Q: The target is a YbjN domain-containing protein from Mycobacteriaceae.

Target sequence: MNELIEDYLRNRGVRYFRGHHDDEFFYFVDFLVGAYRGRLNVHLEVRGARHDAVRVSISPDRFYPAEQRDQLTGLAARWNAGTPCVDALVFDSSDPALVGVGARASRRPGDLAGVTDFVDRAVESSIELFGLMKSATLPDPQARAGLRDAG

Starting binder: SKEEKFRKVMDQLFEAYDNGEDIDEVLKFIKKNLDKKIVKEVEKIVEKYEDNEDAIRAIFKLIMRAFFKMMFKAD

A: Every structure and binding outcome here is a model's prediction, not a measurement.

Q: Where does a binder with M10D, Y17E, R57K and K61Q land relative to the start?

A: Far below it in predicted binding, with no reliable placement on the target. In the starting binder, M10 rests on target F28 and N41, Y17 and R57 touch target F17, and K61 pairs with target D22. Putting acids beside those aromatic rings and losing a salt bridge may both be costly.

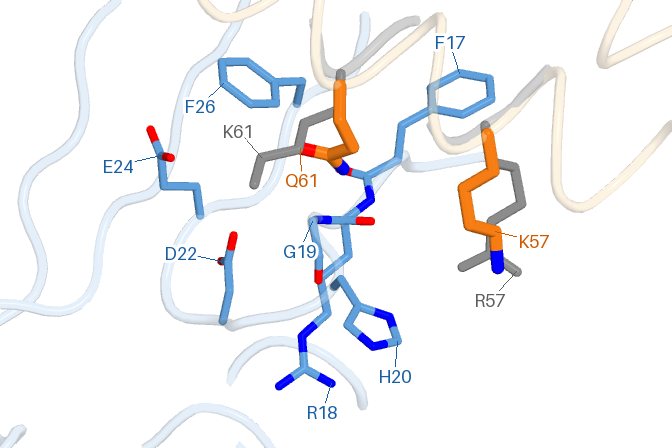
K61Q and R57K laid onto the starting pose near target F17 and D22, with old side chains gray, new ones orange and target residues blue. The close-ups each come from a single predicted structure, whose polar contacts are dashed; a bond that most other predictions lack is treated as absent in the text.

Q: Can I order F14L, K61A, F68H and M71A without worrying about losing binding?

A: No, predicted binding drops, and the pose is uncertain. Binder F68 normally nestles among target F26, N41, V42, H43 and S57, while M71 covers target F63. A more polar histidine and a short alanine may fill those sites poorly, though no mutation is isolated.

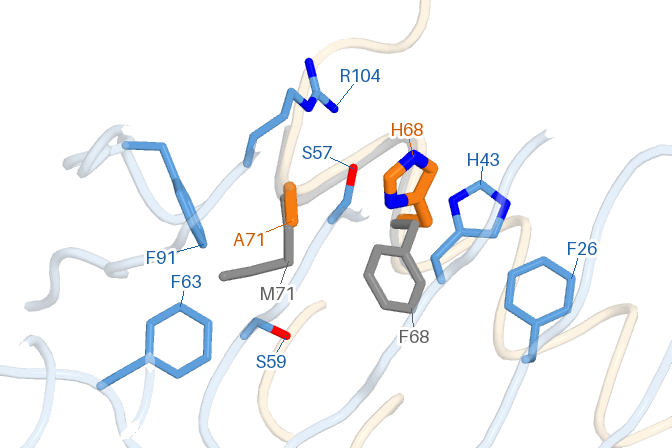
F68H and M71A near target F26, H43 and F63.

Q: Say we engineer in Y17F and R65E. Gain, loss, or no real change?

A: A predicted loss, without a dependable pose. Binder R65 forms a salt bridge with target E24, so glutamate there probably turns attraction into repulsion. Removing the hydroxyl from binder Y17, beside target R15, could also contribute.

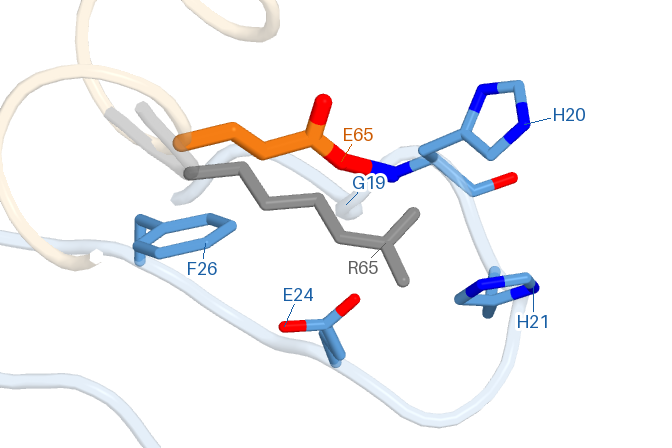
R65E near target E24 and F26.

Q: Where does the mutant with E4A, F60Q, F68Y and K73F land?

A: Below the start, by prediction, and its new contacts are unclear. Binder F60 lies against target F17 and F28, whose rings plausibly suit a polar glutamine less well. F68Y also adds a hydroxyl to a closely surrounded ring.

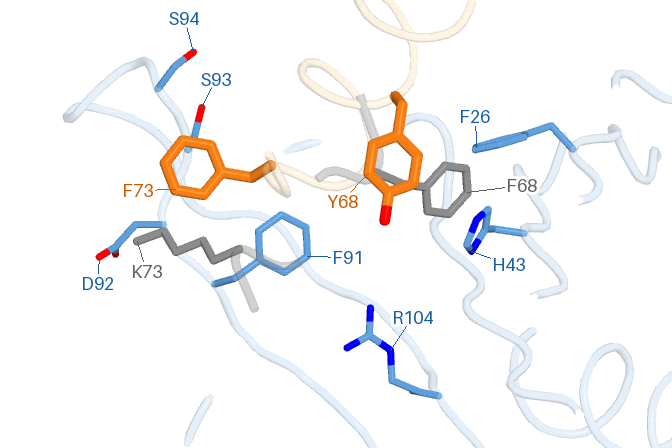
F68Y and K73F near target F26, H43 and D92.

Q: Can I order R57N with K61A without risking binding?

A: Yes, binding is predicted to improve, making this the current lead. Binder N57 still touches target F17. A61 gives up the lysine's salt bridge to target D22 but meets target F17, R18 and F26, suggesting that shorter side chains let this helix sit closer.

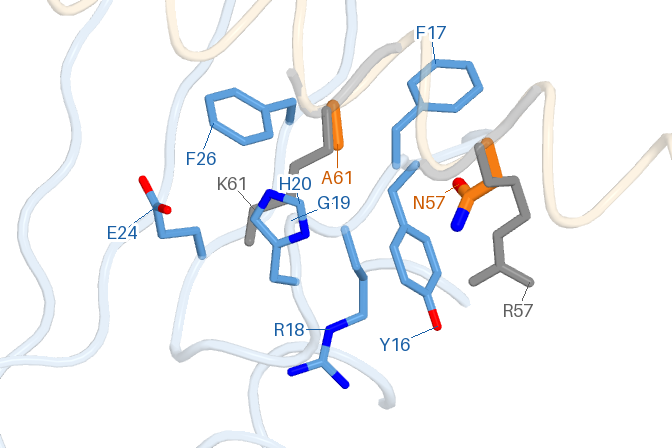
K61A and R57N near target F17, R18 and F26.

Q: Say we add S1D and E3Q to that lead. Gain, loss, or no real change?

A: A large predicted loss. Binder D1 gains hydrogen bonds to target S93 and S94 but brings negative charge beside target D95. Binder Q3 trades a hydrogen bond to target S94 for one to S93. Repulsion may matter, but these contacts hardly explain so large a drop.

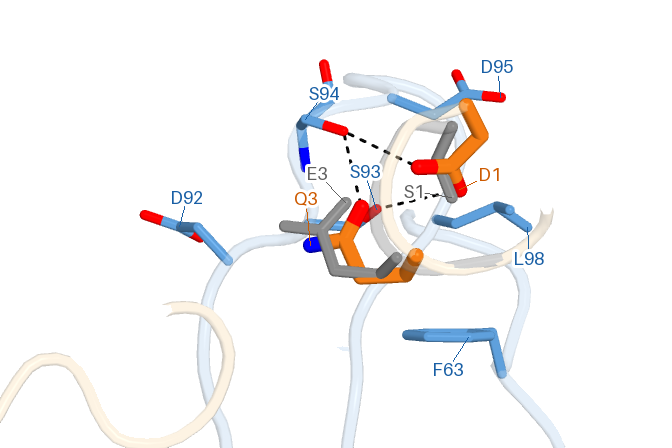
E3Q and S1D near target S93, S94 and D95.

Q: Where does D11Q with F60I land relative to the current lead?

A: Above it in the predictions, so both mutations carry forward. Binder D11 pairs with target R39 but sits near the acidic target D61. Neutral Q11 hydrogen-bonds to that arginine, presumably without the repulsion. Binder I60 keeps the contact with target F17, though not F28.

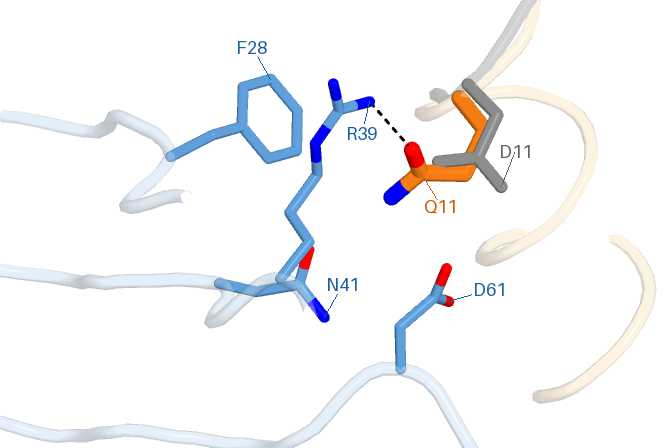
D11Q near target R39 and D61.

Q: Can I order I60R, F68Y, F72L and D75E without losing binding?

A: No, expected binding falls sharply, and no convincing pose emerges. I60R puts a charge where the binder meets target F17. F68Y alters a central ring, and F72L removes one spanning target S57, L89, F91 and R104. Several hydrophobic contacts probably suffer together.

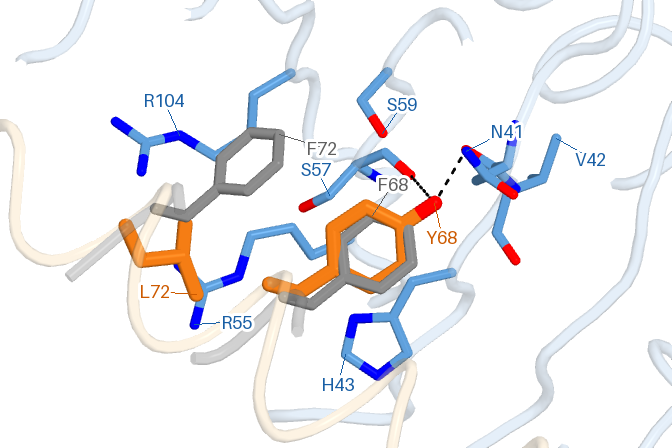
F68Y and F72L near target H43, S57 and R104.

Q: Suppose we introduce D18F, I60V, M64I and F68L. Gain, loss, or neither?

A: A large computed loss, with the placement unresolved. D18F removes the salt bridge to target R15. The other mutations shorten or branch side chains covering target F17, F26 and F28, which suggests that shape matters here as well as hydrophobicity.

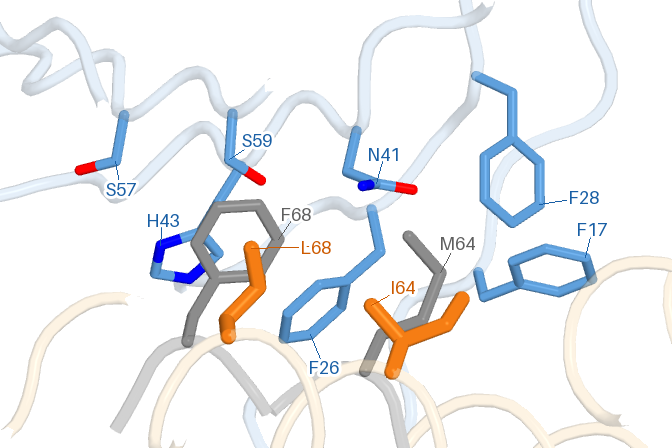
F68L and M64I near target F26, F28 and N41.

Q: Where do S1I, E4Q, N57A and F68Y leave us?

A: Far below the current lead, as modelled. Binder Y68 hydrogen-bonds to target R55 but leaves target F26, N41 and V42. A57 loses the asparagine's hydrogen bonds to the target backbone at Y16 and R18, and binder Q4 disengages. These losses apparently outweigh binder I1 reaching target F63 and L98.

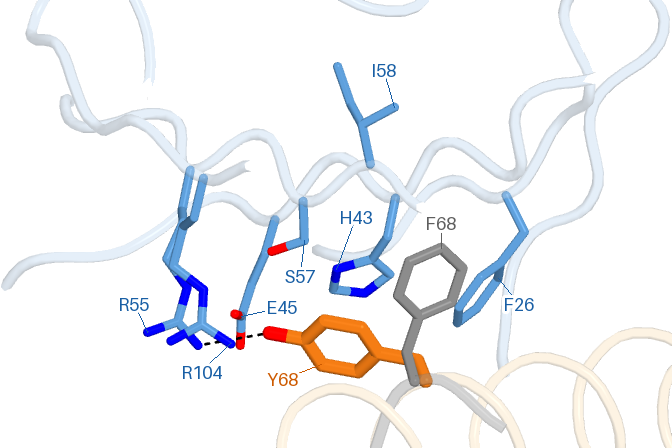
F68Y near target F26, H43 and R55.

Q: Is it safe for binding to order S1G, R7Y, Q11R and A58L?

A: No, binding is expected to drop. R7Y loses a salt bridge to target D61, and Q11R loses the hydrogen bond to target R39, perhaps because the two arginines repel. Binder L58 now leans on target G19 and H20, seemingly without compensating.

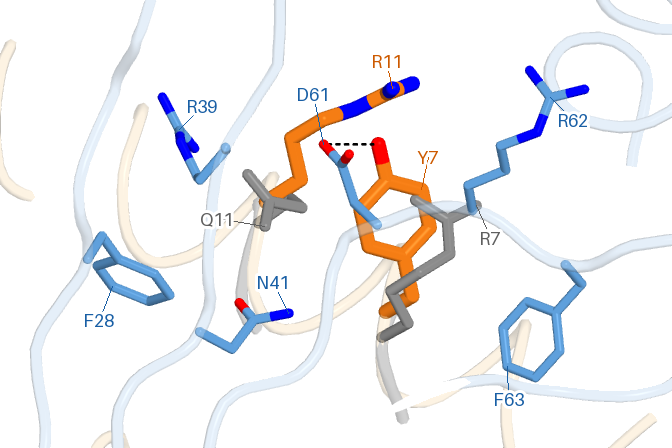
R7Y and Q11R near target R39 and D61.

Q: Say we engineer in R7L, M10R, M71A and D75N. Gain, loss, or no real change?

A: A predicted gain, and this mutant becomes the current lead. Binder R10 takes over the salt bridge to target D61 from position 7 and hydrogen-bonds to target N41, despite the nearby target R39. Binder L7 still touches target D61 and F63, A71 retains only target F91, and N75 swaps a salt bridge with target R55 for a backbone hydrogen bond to target R104. Relocating the arginine may help, but its share is unknown.

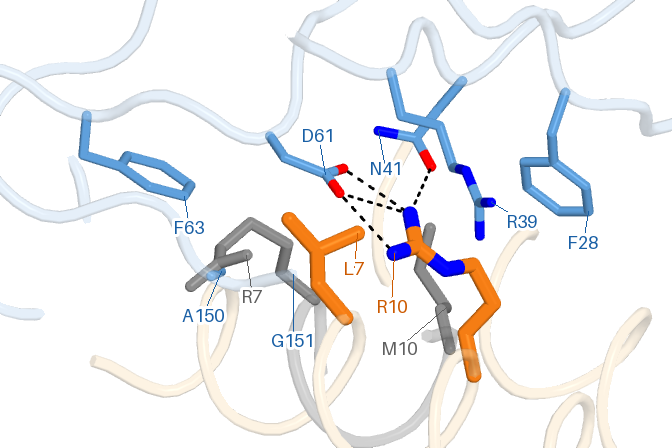
R7L and M10R near target R39, N41 and D61.

Q: Where does the mutant with K2M, E4Q, F14L and R65K land?

A: Above the current lead in predicted binding, so it takes over. The main contacts persist: binder M2 with target S94, Q4 with target F63, L14 with target F17 and F28, and K65 in a salt bridge with target E24. E4Q removes a negative charge near target D95, which may help, but otherwise the contacts offer little explanation.

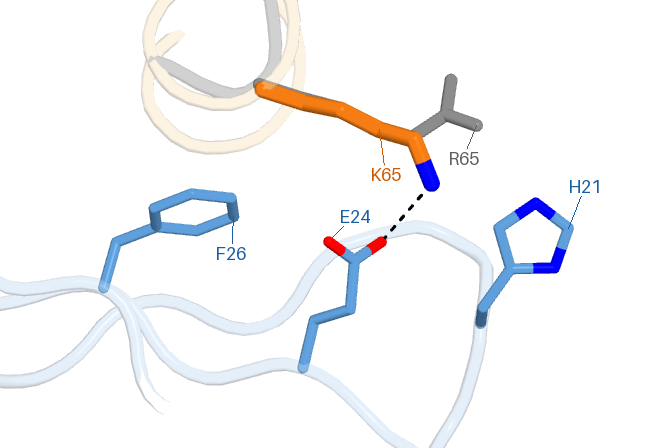
R65K near target H21, E24 and F26.

Q: Can I order K28D and F29Y without worrying about binding?

A: Yes, predicted binding holds about steady. Both positions lie in the binder's second helix, with no lasting target contact before or after. The current lead stays as it is.

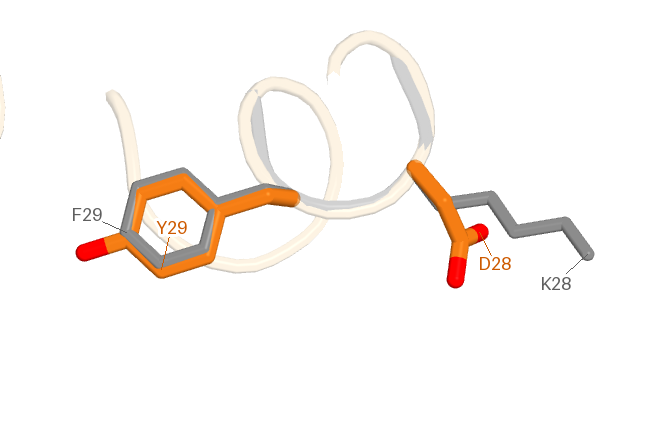
K28D and F29Y, with no target residue close enough to draw.

Q: Suppose we make Q4N, R10K, K65D and F67A. Gain, loss, or neither?

A: A large predicted loss. Binder D65 faces target E24 with a like charge in place of a salt bridge, while N4 and A67 lose touch with target F63 and S59, respectively. Binder K10 keeps the arginine's main partners, but neighboring Q11 loses its hydrogen bond to target R39. The charge reversal is a plausible contributor, echoing R65E.

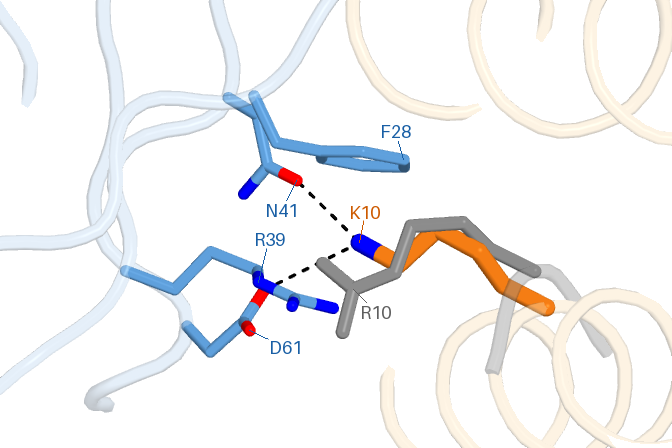
R10K near target F28, N41 and D61.

Q: Where does S1N with F72K land relative to the current lead?

A: Below it, by prediction. Binder F72 lies across target S57, L89, G102 and R104. Lysine leaves that patch to bond with target H43 and E45, close to the positive target R55. The new polar contacts probably fail to replace the ring's packing, even with binder N1 reaching target L98.

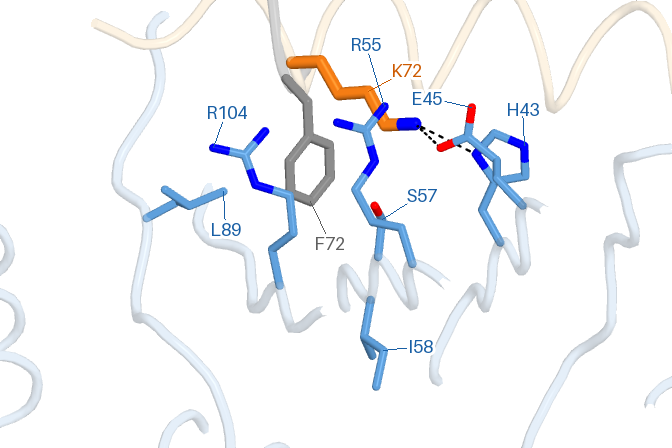
F72K near target H43, E45, R55 and L89.

Q: Which design comes out best overall?

A: The one carrying K2M, E4Q, R7L, M10R, D11Q, F14L, R57N, F60I, K61A, R65K, M71A and D75N. It is predicted to bind far better than the start, with a confidently modelled interface.

Final binder: SMEQKFLKVRQQLLEAYDNGEDIDEVLKFIKKNLDKKIVKEVEKIVEKYEDNEDAINAIIALIMKAFFKMAFKAN

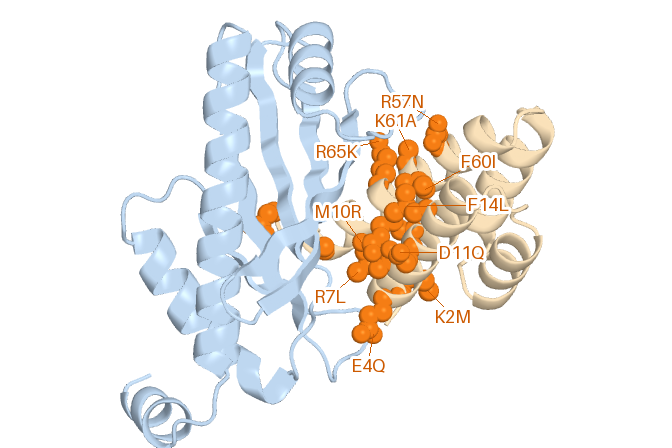
The whole final complex, with the target pale blue, the binder pale orange and side chains that differ from the start as orange spheres.

Q: What does this target want from a binder?

A: The predictions favor hydrophobic coverage of its strands and nearby loops by the binder's first and fourth helices. Binder L14, I60 and M64 cover the patch formed by target F17, F26 and F28, with compact N57 and A61 alongside. Phenylalanine looks best at binder positions 68 and 72: every mutant replacing either fares worse, though always with other mutations present.

Around that core, they favor matched polar partners: binder R10 for target D61 and N41, neutral Q11 for target R39, D18 for target R15, and a positive residue at 65 for target E24. At the binder's tip, E3 and the backbone of residue 2 hydrogen-bond to target S94.

They argue against acids at binder positions 1, 10 and 65, polar or charged residues at 60, and even an added hydroxyl at 68. Because the mutations come in groups, each of these preferences remains an inference.